Mutations in a minibinder against a Saccharothrix acyl carrier protein

Target, acyl carrier protein from Saccharothrix: MTTAVPTHAEALAVVRGELARQLAVDVELIPPTARVYELPEVDSMKLMAALVAIEQRYGVTVEQSAEVVHLTIDELTAILVTTIEGQRA

Starting minibinder: MEELRRVMRLYLRYFPNESTEITEEIVEKVKEALEELIREGKYEEARLFLRLVQFGVGMRKYENGIDTPAERKLEKVLERFKEILKRLQ

Predicted starting complex, target first:
Amino acid sequence: MTTAVPTHAEALAVVRGELARQLAVDVELIPPTARVYELPEVDSMKLMAALVAIEQRYGVTVEQSAEVVHLTIDELTAILVTTIEGQRA
Amino acid sequence: MEELRRVMRLYLRYFPNESTEITEEIVEKVKEALEELIREGKYEEARLFLRLVQFGVGMRKYENGIDTPAERKLEKVLERFKEILKRLQ
């Protein structure tokens, strides 16, 4: 049995959940179409905490740049799934 | 997550809030901090610090809407160290 790669929907739920937890907001305030910098209560440290938790859950490290905060939650999720796929291969 | 906490404390030394302006002095101090972490063999702390600084730069780009010369210099420094750290284990 190989470790399954999450579907986009599964990964999206994890990403939104971790962001909601770190920002202390309802997950409904984190729509997939929002950009990271638009999220309520967001700052660099909360974002870092959320991403580290997500990476630890999947055992991966997502390629980073200053442009990450410009991505939508959907785009961030797609990069996460691609990273998981690449590291499971 | 002691490494992440140490990195966040280091980040706050140079960026006490999200409005802290990126100056040439801050660029040099971030470069020196990365060099020191690498010299001490603290590669994971260096990677975490680099990522956190990248998020801070990204957040400021959206608040200001205009790149400054110091901000562009910092981005180049961060990309150079990102490549260096990819080779270190």

All structures, and every gain, loss or lack of change described here, were computed rather than measured.

Trial 1. The starting design, as first incumbent, received two mutations: leucine 52 to phenylalanine and phenylalanine 81 to alanine. Leu52, in helix 3, lay against target Ser44, Met45 and Met48, while Phe81, in helix 4, had no lasting contact with the target. The predicted effect was strongly negative. Phe52 kept the methionines but lost Ser44, and binder Leu4 and Leu48 came off target Met48. The ring may have been too bulky, though this trial could not separate the mutations.

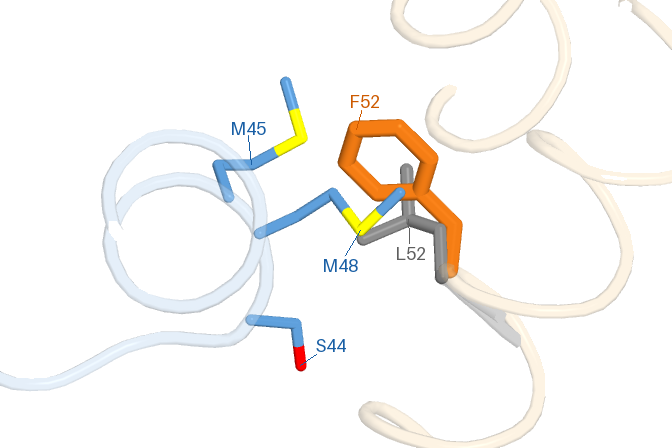
Leucine 52 to phenylalanine beside target Ser44, Met45 and Met48, with the old side chain gray, the new one orange and target residues blue. In every panel, a dashed line is a polar contact in that particular model; some don't hold up in repeat predictions, and the text doesn't count them.

Trial 2. The mutation was tyrosine 11 to glutamine, in helix 1, where the ring rested on target Ser44 and Met45. It was predicted to weaken binding greatly. Gln11 only grazed those residues, the backbone hydrogen bond from binder Gly56 to Ser44 disappeared, and binder Lys61 lost its salt bridge to target Glu67. A flexible polar chain probably could not replace the ring's broad surface.

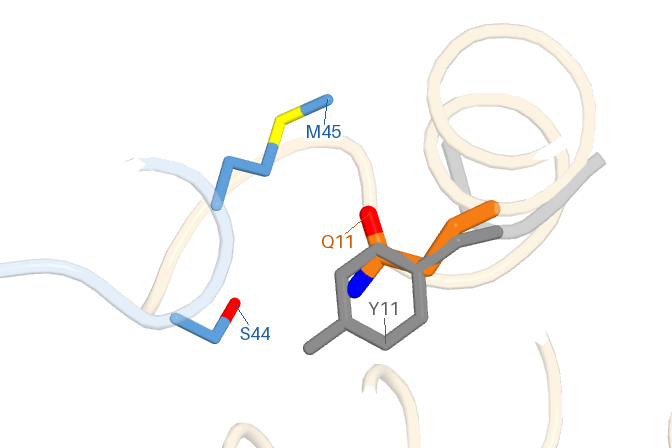
Tyrosine 11 to glutamine, with target Ser44 and Met45.

Trial 3. Phenylalanine 55 to proline was paired with lysine 86 to threonine. Phe55, in helix 3, sat among target Ser44, Leu47, Met48, Leu51, Gln64 and Val68, and Lys86, in helix 4, formed a salt bridge with target Glu63. Together the mutations were predicted to diminish binding sharply. Pro55 reached only Leu47 and Val68, the salt bridge was gone, and nearby backbone hydrogen bonds rearranged. An underfilled hydrophobic pocket, a strained helix and the missing charge could each have contributed.

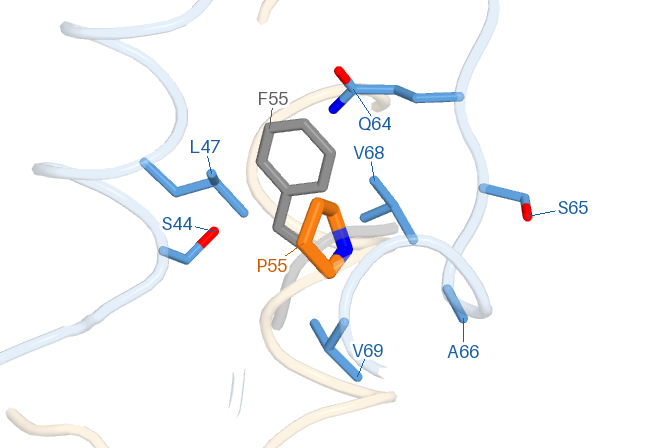
Phenylalanine 55 to proline, with target residues including Ser44, Leu47, Gln64 and Val68.

Trial 4. Phenylalanine 55 to aspartate changed only the binder residue occupying that pocket around target Leu47, Met48, Leu51 and Val68. The predicted effect was negative and large, and the complex could not be modelled with confidence. Burying a small carboxylate among nonpolar side chains is costly, and both replacements at this position suggested a need for hydrophobic bulk.

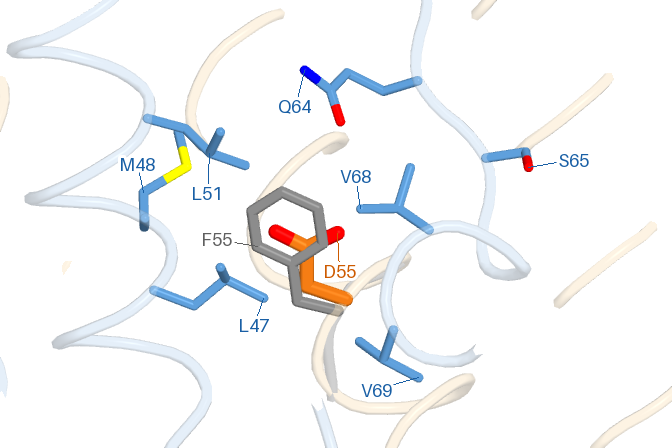
Phenylalanine 55 to aspartate, overlaid on the earlier design's pose, with target residues including Leu47, Met48, Leu51 and Val68.

Trial 5. Next came valine 57 to proline, at a helix 3 position that touched target Ala66. This was predicted to weaken binding severely. Pro57 did not hold that contact, binder Gln54 left target Ser65, and binder Leu4 and Leu48 left target Met48. Proline lacks the amide hydrogen that a helix relies on, so the scattered losses probably reflected backbone distortion.

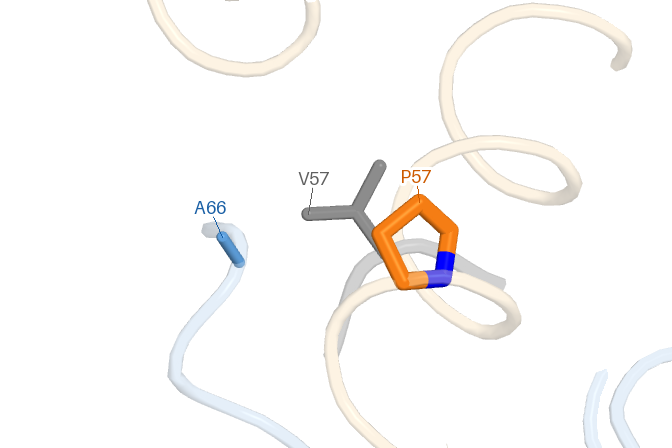
Valine 57 to proline, with target Ala66.

Trial 6. Leucine 52 to phenylalanine was tried alone, again replacing the side chain that met target Ser44, Met45 and Met48. The predicted effect was strongly negative even with binder Phe81 intact. Phe52 lost Ser44, as did the backbone of binder Gly56, and binder Leu4 and Leu48 again slipped off Met48. Binder Arg51 gained a hydrogen bond to target Gln64, but the rigid ring appeared too large for a space that suited leucine.

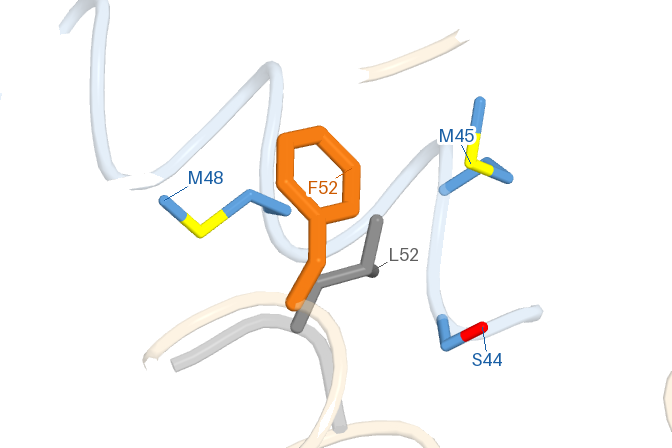
Leucine 52 to phenylalanine, with target Ser44, Met45 and Met48.

Trial 7. In helix 1, the mutation was methionine 8 to phenylalanine, where the old side chain leaned on target Met45. It was predicted to boost binding, and this variant became the incumbent. Phe8 touched both Met45 and Met48 of the target, although binder Lys61 lost its salt bridge to target Glu67. Aromatic rings pair well with methionine, and this position apparently had the room that position 52 lacked.

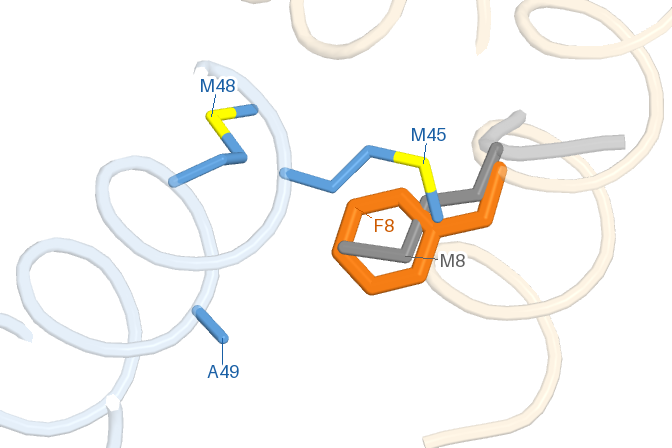
Methionine 8 to phenylalanine, with target Met45, Met48 and Ala49.

Trial 8. The Phe8 incumbent received tyrosine 11 to isoleucine and glycine 58 to phenylalanine. Tyr11 covered target Ser44 and Met45, while Gly58, in helix 3, just brushed target Ala66 and Val69. The pair was predicted to diminish binding greatly, and no reliable arrangement of the complex emerged. Removing one ring may have left a gap, and adding the other may have caused a clash, but neither mutation was tested alone.

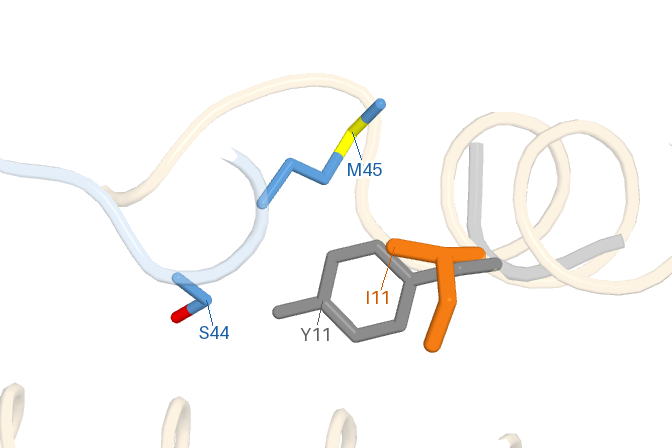
Tyrosine 11 to isoleucine, overlaid on the earlier design's pose, with target Ser44 and Met45.

Trial 9. Arginine 51 to lysine altered a helix 3 residue that lay along target Met48 and Gln64 and formed a salt bridge with target Glu55. The predicted effect was negative. Lys51 preserved those contacts and added a hydrogen bond to Gln64, but binder Leu4 lost Met48 and binder Lys82 lost its hydrogen bond to the Gln64 backbone. The local contacts did not explain the decline; the losses elsewhere may have mattered.

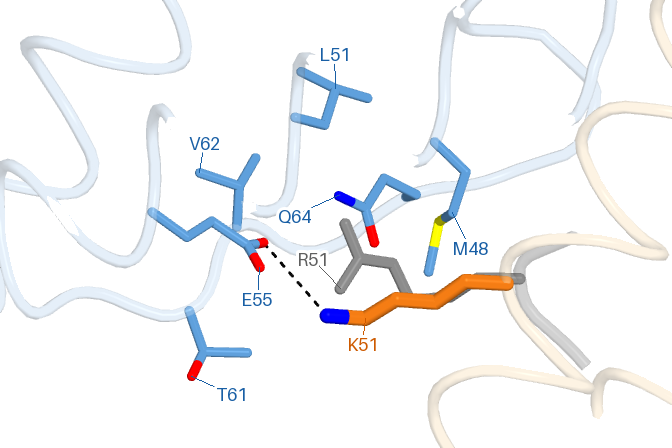
Arginine 51 to lysine, with target residues including Met48, Glu55 and Gln64.

Trial 10. Glycine 58 to aspartate placed a side chain where the binder had only skimmed target Ala66 and Val69. The mutation was predicted to weaken binding. Asp58 met Val69 and binder Arg51 reached target Leu51, while binder Gln54 and Met59 lost target Ser65 and Asp43, respectively. As with phenylalanine here, crowding was a plausible cause, perhaps compounded by a charge against valine.

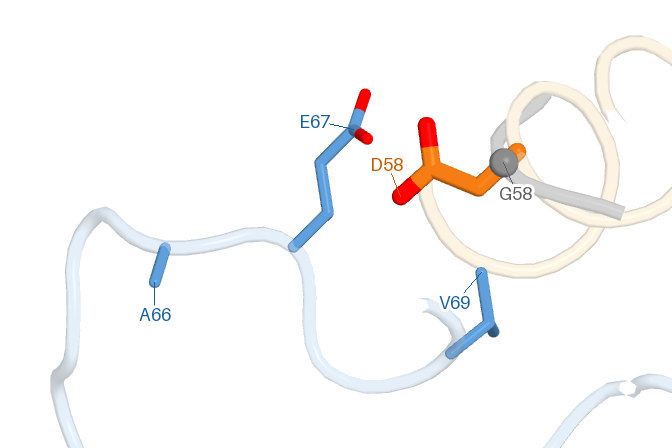
Glycine 58 to aspartate, with target Ala66, Glu67 and Val69.

Trial 11. The mutation was glutamate 75 to valine, in helix 4. Glu75 had been near the like-charged target Glu67 in the starting design, and in the incumbent it made only slight contact with target Ala66. The predicted effect was neutral, so the incumbent stayed. Val75 made no persistent contact, and the salt bridge from binder Lys61 to Glu67 returned. This edge of the interface seemed to contribute little.

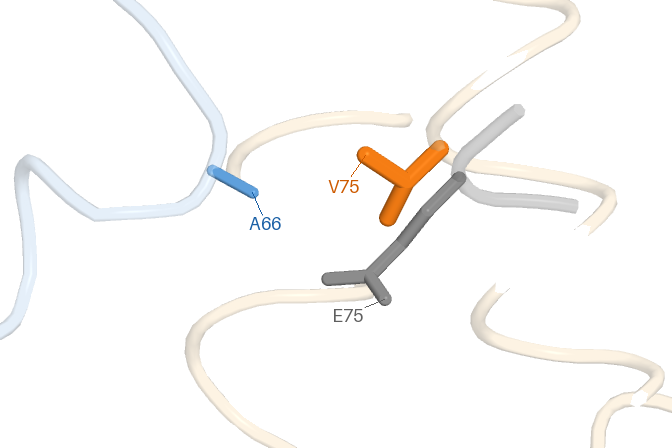
Glutamate 75 to valine, with target Ala66.

Trial 12. Glutamine 54 to asparagine shortened a helix 3 side chain that touched target Ser65 and Ala66. Predicted binding was essentially unchanged, and the mutation was not kept. Asn54 retained Ser65, binder Val57 took up contact with Ala66, and binder Lys61 paired with target Glu67. The shorter amide was probably tolerated because a neighbor covered the surface it gave up.

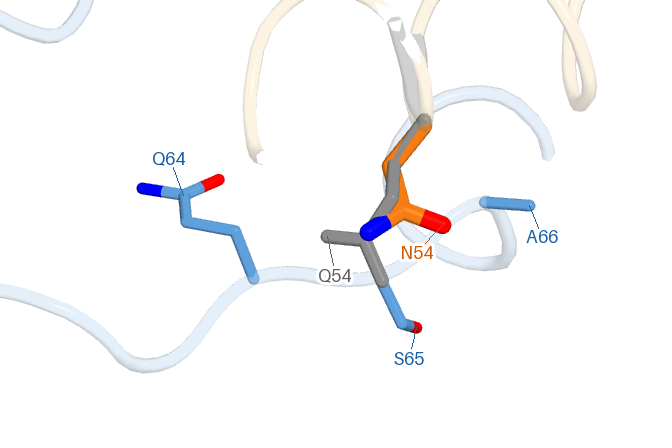
Glutamine 54 to asparagine, with target Gln64, Ser65 and Ala66.

Trial 13. Tyrosine 62 to serine removed a helix 3 ring that rested against target Tyr37. The predicted effect was negligible, leaving the incumbent in place. Ser62 still touched Tyr37 and formed a hydrogen bond with target His70. That polar contact may have offset the smaller surface, suggesting that the ring was dispensable in this design.

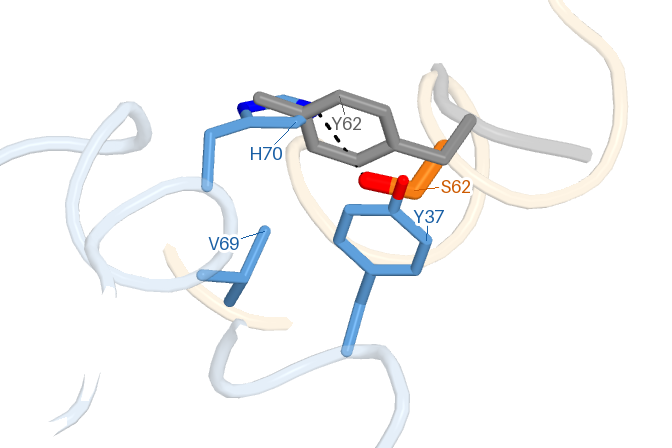
Tyrosine 62 to serine, with target Tyr37, Val69 and His70.

Trial 14. Arginine 51 to lysine was combined with glutamate 63 to lysine, both in helix 3. Arg51 contacted target Met48, Gln64 and Glu55, whereas the binder's Glu63 had no stable partner on the target. The pair was predicted to strengthen binding, and both mutations joined Phe8 in a new incumbent. Lys51 kept the arginine's contacts, and Lys63 lay against target Tyr37 and donated a hydrogen bond to the target Val42 backbone. Binder Glu18 and Phe55 gained contacts with target Ser44, while binder Leu4 and Leu48 lost Met48. Since Lys51 alone had been unfavorable, the gain probably came from Lys63, whose positive charge would suit the region near target Asp43, or from the two acting together.

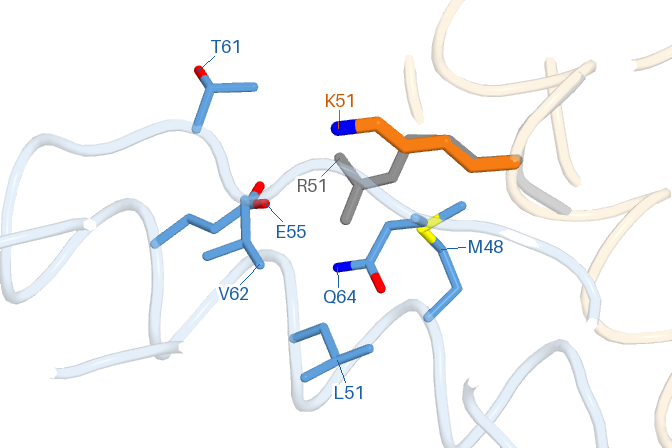
Arginine 51 to lysine, with target residues including Met48, Glu55 and Gln64.

Trial 15. This incumbent received phenylalanine 8 to methionine and lysine 82 to glutamate. Phe8 spanned target Met45 and Met48; Lys82, in helix 4, made a salt bridge with target Glu63 and a hydrogen bond to the target Gln64 backbone. The predicted effect was negative. Met8 touched Met45 and Ala49 but not Met48, and Glu82 merely grazed target Ser65. Undoing the mutation from trial 7 and reversing a complementary charge were both plausible costs, with their shares unknown.

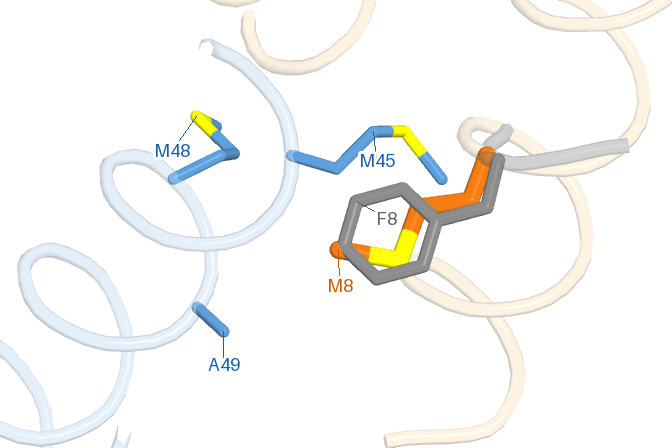
Phenylalanine 8 to methionine, with target Met45, Met48 and Ala49.

Trial 16. The mutations were glutamate 18 to tyrosine and lysine 51 to tyrosine. Glu18, in a loop, hydrogen-bonded to the side chain and backbone of target Ser44, and Lys51 contacted target Met48, Gln64 and Glu55. No appreciable change in binding was predicted, and neither mutation was kept. Tyr18 did not engage the target, while Tyr51 lay against target Met48, Glu63 and Gln64. Binder Arg47 took over the salt bridge to Glu55 and touched target Thr61, though binder Glu44 also approached the like-charged Glu55. Gains around position 51 may have balanced the losses at Ser44.

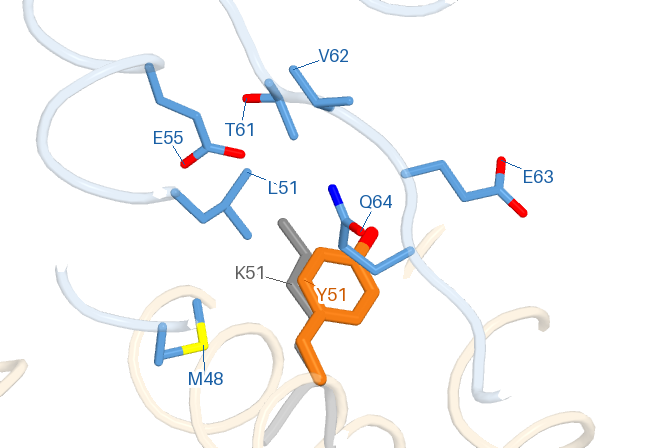
Lysine 51 to tyrosine, with target residues including Met48, Glu55, Glu63 and Gln64.

Trial 17. Tyrosine 62 to phenylalanine came with lysine 63 to arginine. In this incumbent, Tyr62 touched target Tyr37, Glu67, Val69 and His70 and hydrogen-bonded to Glu67, while Lys63 engaged target Tyr37 and the Val42 backbone. The pair was predicted to diminish binding. Arg63 kept the lysine's contacts and Phe62 lost only the hydrogen bond, but binder Tyr11, Glu18 and Phe55 each lost a contact with target Ser44. The missing hydroxyl, which serine had retained, or the bulkier arginine could have been responsible.

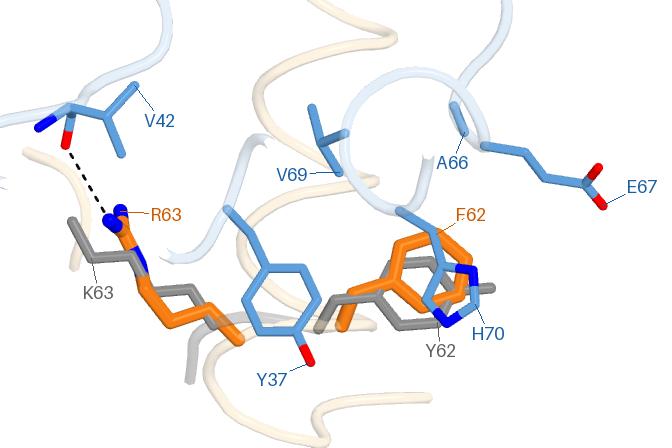
Tyrosine 62 to phenylalanine and lysine 63 to arginine, with target residues including Tyr37, Val42, Glu67 and His70.

Trial 18. Glutamate 18 to phenylalanine replaced the loop carboxylate that hydrogen-bonded to target Ser44. The predicted effect was negative. Phe18 found no lasting partner, binder Tyr11 and Phe55 lost contacts with Ser44, and binder Lys63 lost its hydrogen bond to target Val42. A phenyl ring cannot replace those hydrogen bonds, and unlike in trial 16, no second mutation was present to compensate.

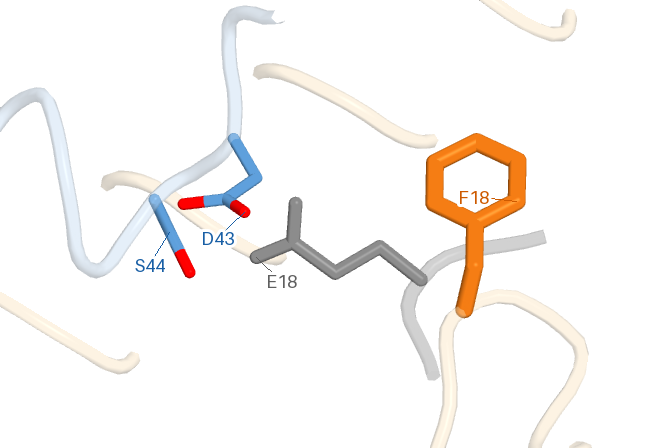
Glutamate 18 to phenylalanine, with target Asp43 and Ser44.

Trial 19. Glutamate 18 to threonine put a small polar residue in place of the same partner of target Ser44. This was predicted to weaken binding. Thr18 stayed clear of the target, and the backbone hydrogen bonds from binder Phe55 and Gly56 to Ser44 were lost, although binder Tyr11 now hydrogen-bonded to it. Polarity alone seemed insufficient without glutamate's reach and charge.

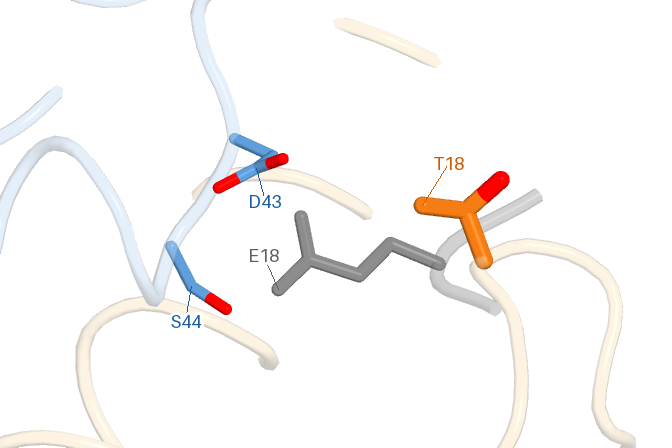
Glutamate 18 to threonine, with target Asp43 and Ser44.

The best design overall came from trial 14 and carried methionine 8 to phenylalanine, arginine 51 to lysine and glutamate 63 to lysine. It was predicted to bind far better than the starting design, with a confidently modelled interface.

Final minibinder: MEELRRVFRLYLRYFPNESTEITEEIVEKVKEALEELIREGKYEEARLFLKLVQFGVGMRKYKNGIDTPAERKLEKVLERFKEILKRLQ

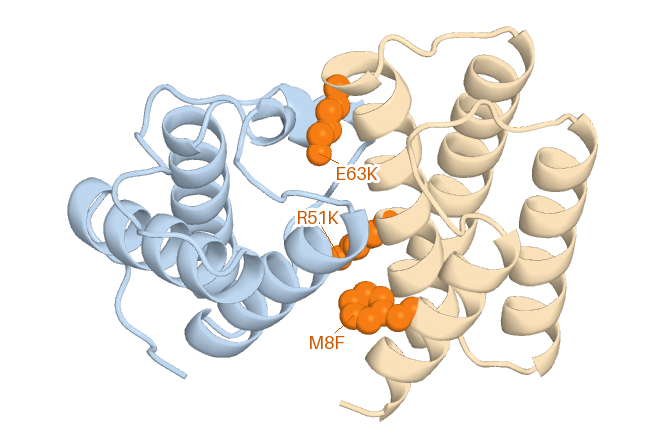
The whole final complex, with the target pale blue, the binder pale orange and the side chains that differ from the start as orange spheres.

For this target, the predictions favored well-fitted hydrophobic cover of Met45, Met48 and the pocket lined by Leu47, Leu51 and Val68. On the binder, that meant phenylalanine at 55 to fill the pocket, phenylalanine at 8 across both methionines, tyrosine at 11 and the more compact leucine at 52.

Around that core, they favored polar groups with enough reach: binder Glu18 at target Ser44, supported by backbone hydrogen bonds from helix 3, and binder Lys63 at target Tyr37 and the Val42 backbone. Positive residues at binder positions 51, 82 and 86 complemented target Glu55 and Glu63, although the individual value of those salt bridges was not established. Binder positions 54, 62 and 75 each tolerated a substitution.

The predictions argued against proline in the contact stretch of helix 3, a charge at binder position 55, a ring at 52, a bulky or acidic replacement for Gly58, and the removal of Tyr11 or, without compensation, Glu18.